# Nanobody replacements against secondary thiamine-phosphate synthase

The target is a bacterial secondary thiamine-phosphate synthase enzyme.

Target sequence: MQTIQLKTSHKSEMIEITEIVKEAVIRSGVSNGSCIVYSPHTTTGVLLFENVDPNLQRDYLAHMSRLVPKSDRYAHGTNADAHLKSALCGNSVSIPVVDAKLMLGQWQGIFFCEFDGPRDERTLYIKVVNG

Starting nanobody, numbered sequentially along its chain: EVQLVESGGGVVQPGGSLRLSCAASGFTFGGSNAYWYRQAAGIERELIASIYSGGALWYADSVKGRFTISRDNSENTMYLQMNSLRAEDTGLYYCVKRTTKYLGGGRKTFEHHWGQGTLVTVSS

Here is the predicted structure of the unmutated complex.
């Protein structure tokens, strides 16, 4: 299993990690199987998203903030919005690997989402499984 | 012209520390992926650390927790801080930078540029 360390600079942000995951597949030596990309934080997310128009990333974050406002009557406390955004986004994706390539569609990228930044260190796990 | 020059190698006792530097010319580290490789005598070179254009980091299991890769964009320099050094860390250390070459029609390829290496010897 491979570990990636990330630094985040903003309260909310999306970071494309597609090339990082591609390099991890190569390092794994797996030609055919599955790639699991997982963030072990309750205030972050991992998703497949369109990587052609950066405005869609901006729209995603803006609409997540409207759906889960920073200020509401949350029982949890000061960062409840980040936890709820993380749960709505999800913490992992699984992508088929064929001939040592991720089977991503033409417009798909893999994204890491920060919902409670900035953070000096965030962790991302990449596990490539033979199959 | 892309040129990478490593420095900071030397002889150190087990448990010691060294900081390697890689000075770059002809490109900027902040916009590209860069890597540290090492090679012991008679062995294939090993990728030990990566720093990606956005600042994400990866370490090989053999160095995780002991080595730290970083860069200083104002000095156009990449670093490898090596702590708790062991005899098996002895070898020639290379910095490597990947550049993208565009081939028209939306096609691209990657090129890897290597420094000459700096020698690290860990011995009692």

Every structure and binding verdict here is a computed prediction, not a measurement.

## Y35H/A56P

Problem: What do Y35H in CDR1 and A56P in CDR2 do to the starting nanobody?

Solution: The mutant is a far poorer predicted binder, with no reliable pose. In the parent sequence, Y35 hydrogen-bonds to target E23 and A56 rests against target L6. Histidine may fall short of E23, and proline may distort the backbone.

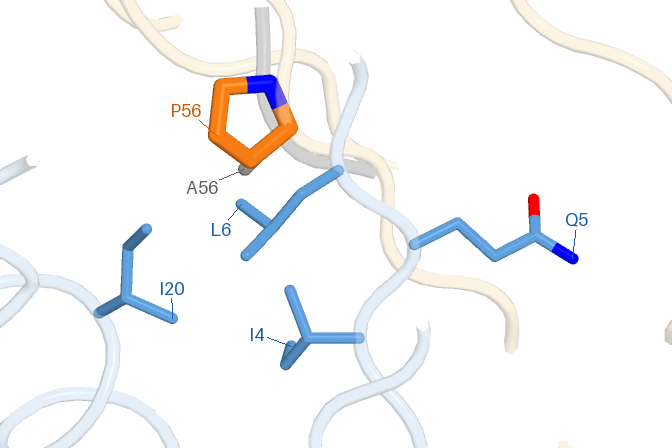
A56P overlaid on the parent's pose near target I4, Q5 and L6, with the old side chain gray, the new orange and target residues blue. Only one of the repeated predictions is pictured each time, with dashes for its possible hydrogen bonds; some don't hold up in repeat predictions, and the text doesn't count them.

## N33R/W58I

Problem: How does N33R/W58I, spanning CDR1 and CDR2, fare?

Solution: It is a much poorer predicted binder and cannot be placed confidently. Binder N33 only grazes target E23, whereas W58 lies against target I4 and R27. Isoleucine may lack the broad face needed to cover both, though the added arginine could also interfere.

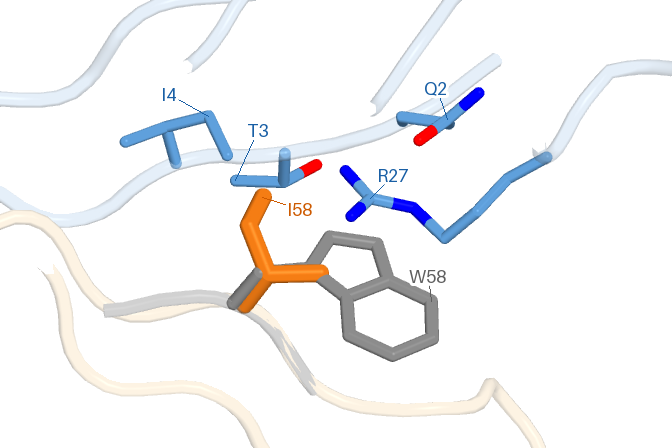
W58I overlaid on the parent's pose, beside target I4 and R27.

## G55L/Y59F

Problem: What follows from G55L/Y59F in CDR2?

Solution: A far poorer predicted binder results, its pose uncertain. Originally, binder Y59 leans on target Q5, which G55 just brushes. Losing glycine's flexibility or tyrosine's hydroxyl could matter, but these contacts do not settle the cause.

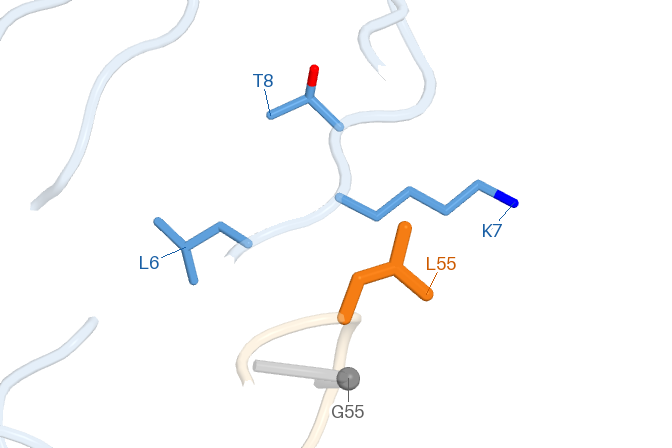
G55L overlaid on the parent's pose, near target L6, K7 and T8.

## G54V/W58Y

Problem: What is the effect of G54V/W58Y, also in CDR2?

Solution: This mutant is a far better predicted binder and becomes the parent sequence. Where G54 has no lasting contact, V54 meets target I15, plausibly burying hydrophobic surface. Y58 keeps tryptophan's contacts with target I4 and R27 and adds Q2, while binder L47 also reaches R27. Either replacement could contribute.

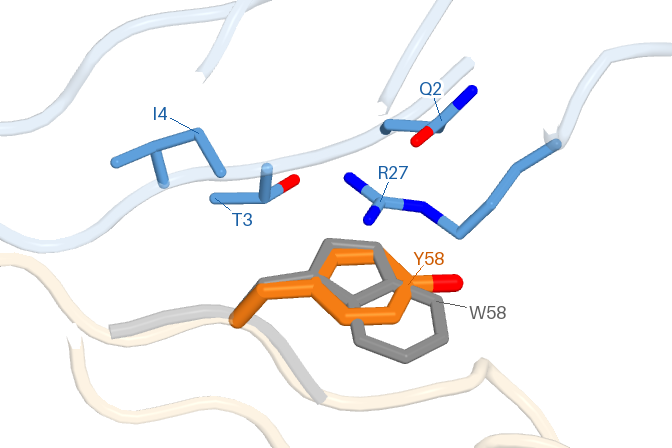
W58Y beside target Q2, I4 and R27.

## V54T/Y58W/R98Q/F110E

Problem: How does V54T/Y58W/R98Q/F110E, across CDR2 and CDR3, compare?

Solution: It is a poorer predicted binder. Binder R98's salt bridge to target E23 disappears, Q98 merely skims target E19, and E110 puts a negative charge near that same glutamate. Both changes probably suit this acidic helix badly. T54 still touches target I15, but W58 loses target Q2 and binder L47 leaves target R27.

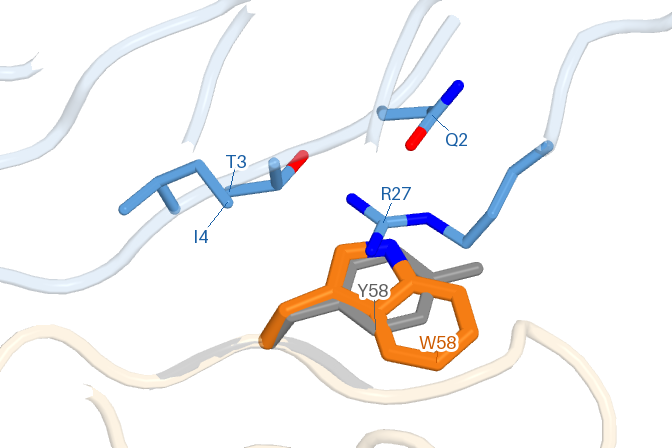
Y58W beside target Q2, I4 and R27.

## V54W/L57S

Problem: What happens with V54W/L57S in CDR2?

Solution: The result is a much poorer predicted binder without a dependable pose. In the parent sequence, V54 contacts target I15 and L57 makes a backbone hydrogen bond with target Q5. Tryptophan may crowd the first site, and serine may hold the backbone less firmly at the second.

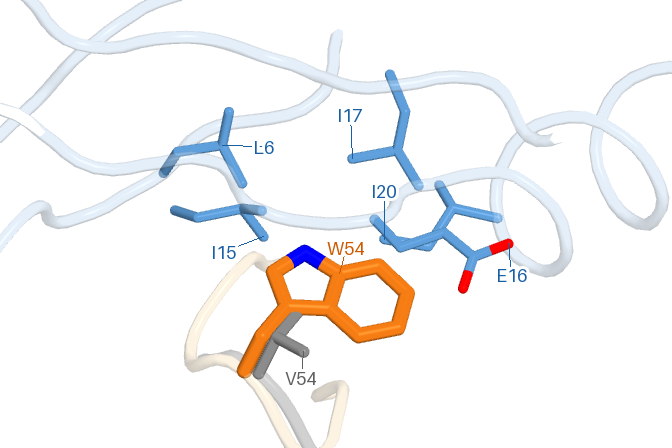
V54W overlaid on the parent's pose, near target L6, I15 and I20.

## L57I/Y58W

Problem: What do the neighboring replacements L57I/Y58W do?

Solution: Predicted binding is about the same, so the parent sequence stays. I57 preserves the backbone bond to target Q5, and W58 covers target I4 and R27 without Q2. Either aromatic ring seems adequate, which suggests that V54 drives the earlier gain.

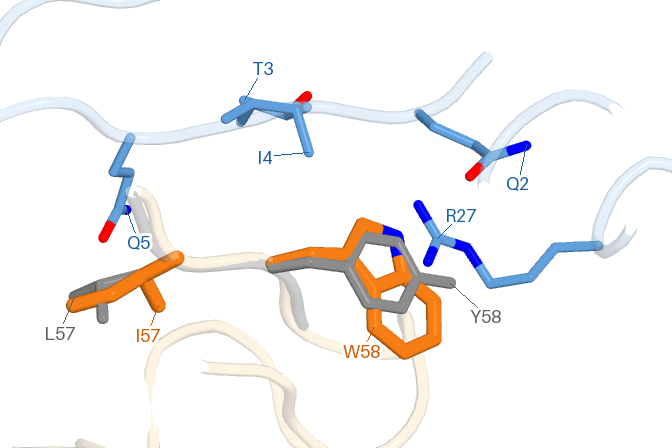
L57I/Y58W with target Q2, I4, Q5 and R27.

## F29L/G55N/L57I/Y58W

Problem: What if F29L in CDR1 and G55N in CDR2 accompany L57I/Y58W?

Solution: The mutant is a better predicted binder, and all four replacements enter the parent sequence. Whereas G55 only brushes target Q5, N55 forms a backbone hydrogen bond with target K7. I57 and W58 behave as in the previous mutant, and binder position 29 has no stable contact before or after. Extended pairing along the target strand is the likeliest explanation, although F29L cannot be excluded.

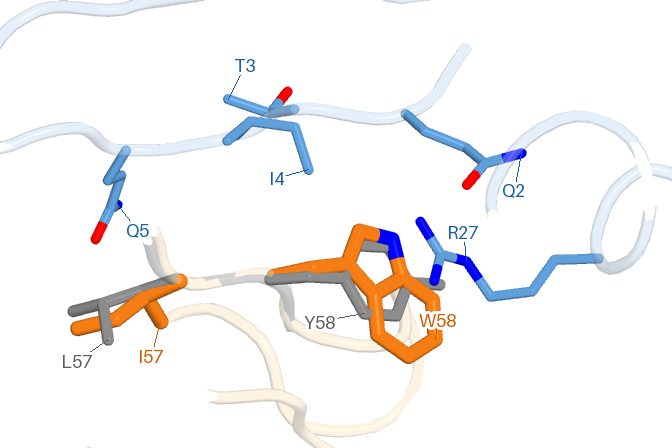
L57I/Y58W near target I4, Q5 and R27.

## Y52H/N55W/I57Q/W58Q

Problem: How does the nanobody respond to Y52H/N55W/I57Q/W58Q in CDR2?

Solution: It becomes a far poorer predicted binder with no trustworthy placement. The parent's Y52 sits against target I20 and E23 and hydrogen-bonds to E23 and R27. Replacing both it and W58 probably strips away aromatic packing, while the other replacements may disturb backbone pairing with target K7 and Q5.

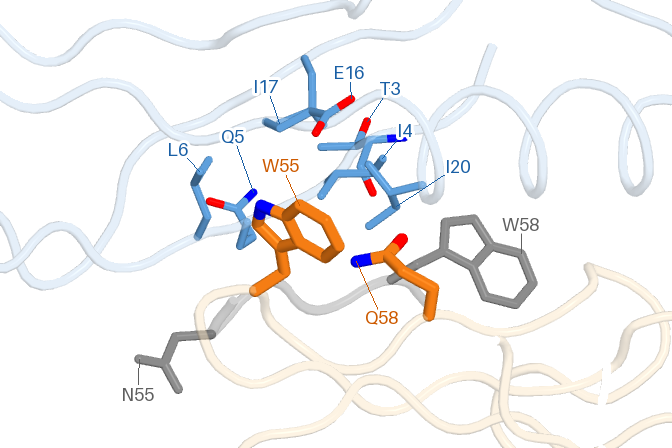
N55W/W58Q with target I4, Q5, L6 and I20.

## A56F/I57Q

Problem: Where does A56F/I57Q in CDR2 lead?

Solution: It gives a much poorer predicted binder whose pose is unresolved. Binder A56 touches target L6, between the backbone bonds made by binder N55 and I57. Phenylalanine may pry the chains apart there, and glutamine may support an extended strand less well than isoleucine.

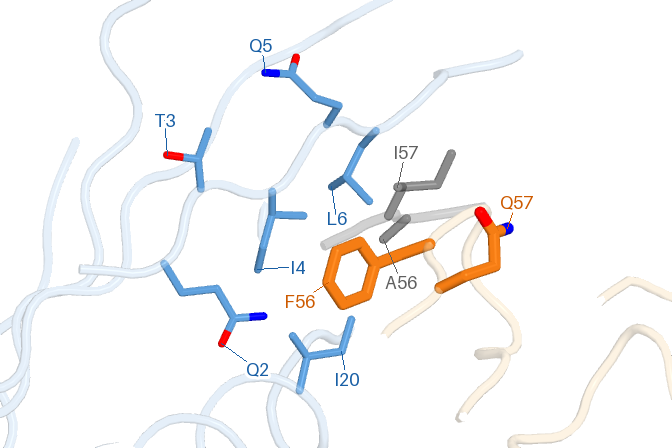
A56F/I57Q near target Q5, L6 and I20.

## Y35H/Y52W/A56S/W58T

Problem: What comes of Y35H/Y52W/A56S/W58T in CDR1 and CDR2?

Solution: This is a far poorer predicted binder, lacking a credible pose. Both binder tyrosines that hydrogen-bond to target E23 are gone, and small polar residues replace those covering target L6, I4 and R27. The individual costs cannot be separated.

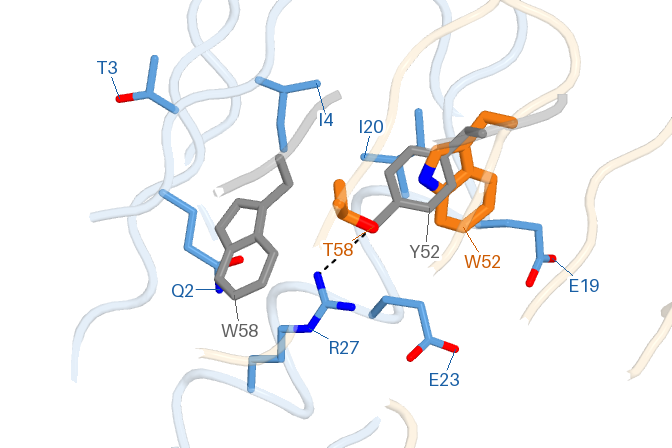
Y52W/W58T with target I4, I20, E23 and R27.

## S53A/I57L/W58L/E111Y

Problem: How does S53A/I57L/W58L/E111Y, in CDR2 and CDR3, perform?

Solution: The mutant is a much poorer predicted binder, and its pose shifts. L58 touches target I4, E23, A24 and R27, but L57 lacks the backbone bond to target Q5. Binder Y35 loses target E23, and binder Y52 loses its bond to target R27.

New contacts from binder S50, V54 and G105 to target E23, L6 and Q106, respectively, apparently cannot compensate. Binder positions 53 and 111 stay off the interface. Since L57 pairs normally in earlier designs, W58L is a plausible cause.

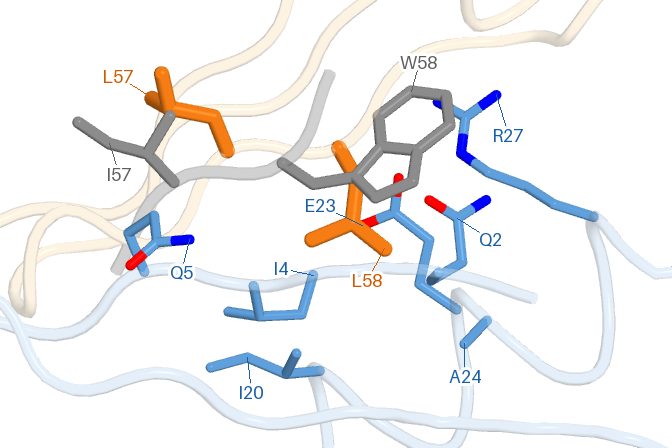
I57L/W58L with target I4, Q5, E23, A24 and R27.

## Y35Q/V54Y

Problem: What does Y35Q in CDR1 do alongside V54Y in CDR2?

Solution: Together they make a far poorer predicted binder. Y54 keeps target I15 and adds I20, but Q35 no longer holds target E23, and binder Y52's bond to target R27 disappears. The lost hydrogen bonds may outweigh the extra packing.

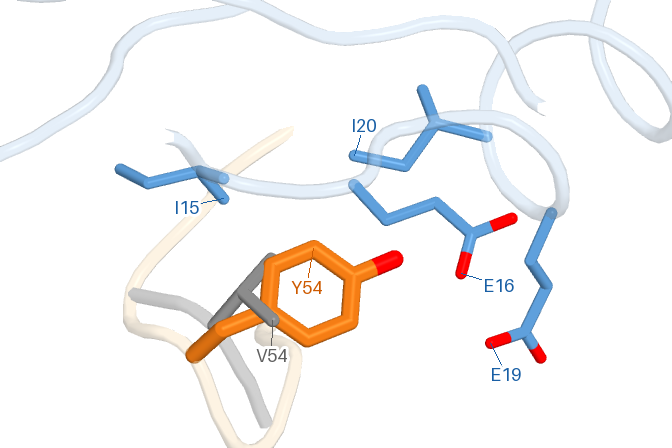
V54Y near target I15, E16, E19 and I20.

## K101R/F110I

Problem: What difference does K101R/F110I make in CDR3?

Solution: The mutant is a comparable predicted binder, and the parent sequence is retained. Neither position has a persistent target contact before or after, which probably explains the tolerance.

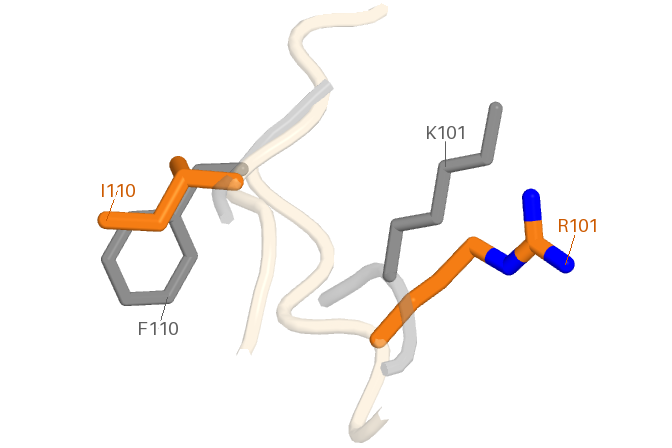
K101R/F110I, with no target residue close enough to draw.

## Y35R/S50T/Y52R/R98K

Problem: How does Y35R/S50T/Y52R/R98K, which adds positive charge, compare?

Solution: It is a far poorer predicted binder and has no convincing pose. In the parent sequence, Y35, Y52 and R98 all engage target E23, while S50 grazes target R27. Extra charge seems no substitute for that geometry, and R52 might be repelled by target R27.

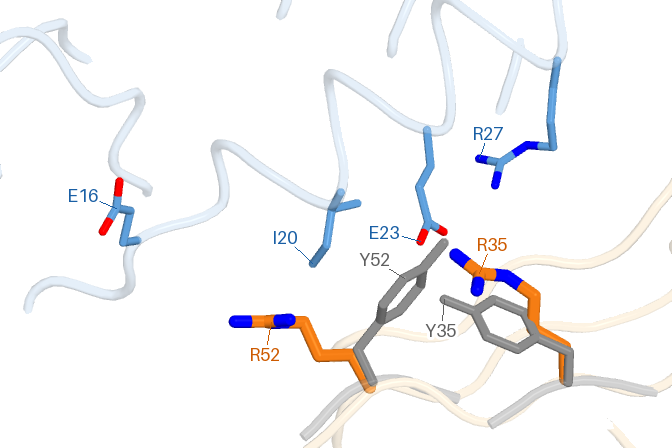
Y35R/Y52R overlaid on the parent's pose, near target E16, I20, E23 and R27.

## What the target wants

The best design carries F29L/G54V/G55N/L57I, with W58 restored, and is a far better predicted binder than the start.

Final sequence: EVQLVESGGGVVQPGGSLRLSCAASGFTLGGSNAYWYRQAAGIERELIASIYSVNAIWYADSVKGRFTISRDNSENTMYLQMNSLRAEDTGLYYCVKRTTKYLGGGRKTFEHHWGQGTLVTVSS

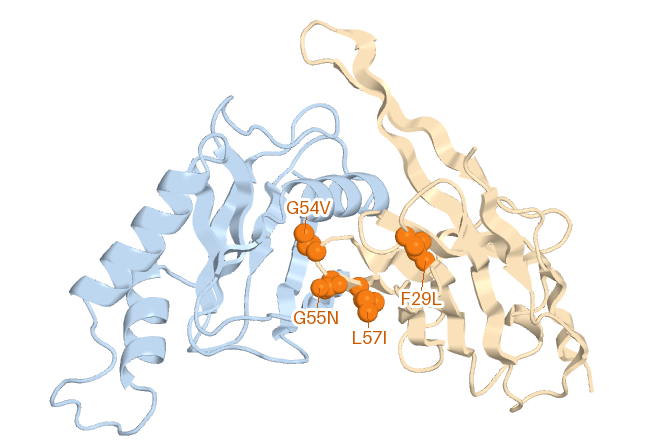
The whole final complex, with the target pale blue, the binder pale orange and side chains that differ from the start as orange spheres.

Against the target helix, the predictions favor tyrosines at binder positions 35 and 52 and arginine at 98, surrounding target E23 with hydrogen bonds and a salt bridge. In the final model, binder K108 also forms a salt bridge with target E19, and framework K64 hydrogen-bonds to target T3.

Along the target strands, they favor backbone pairing from binder N55 and I57 to target K7 and Q5, with a small A56 between them against target L6. A compact hydrophobic valine at binder position 54 suits target I15, and tryptophan or tyrosine at 58 covers target I4 and R27.

The predictions disfavor replacing the two tyrosines, bulky rings at binder positions 54 to 56, polar residues at 57, nonaromatic residues at 58 and negative charge near target E19. Because every mutant combines replacements, these preferences for single positions remain inferences.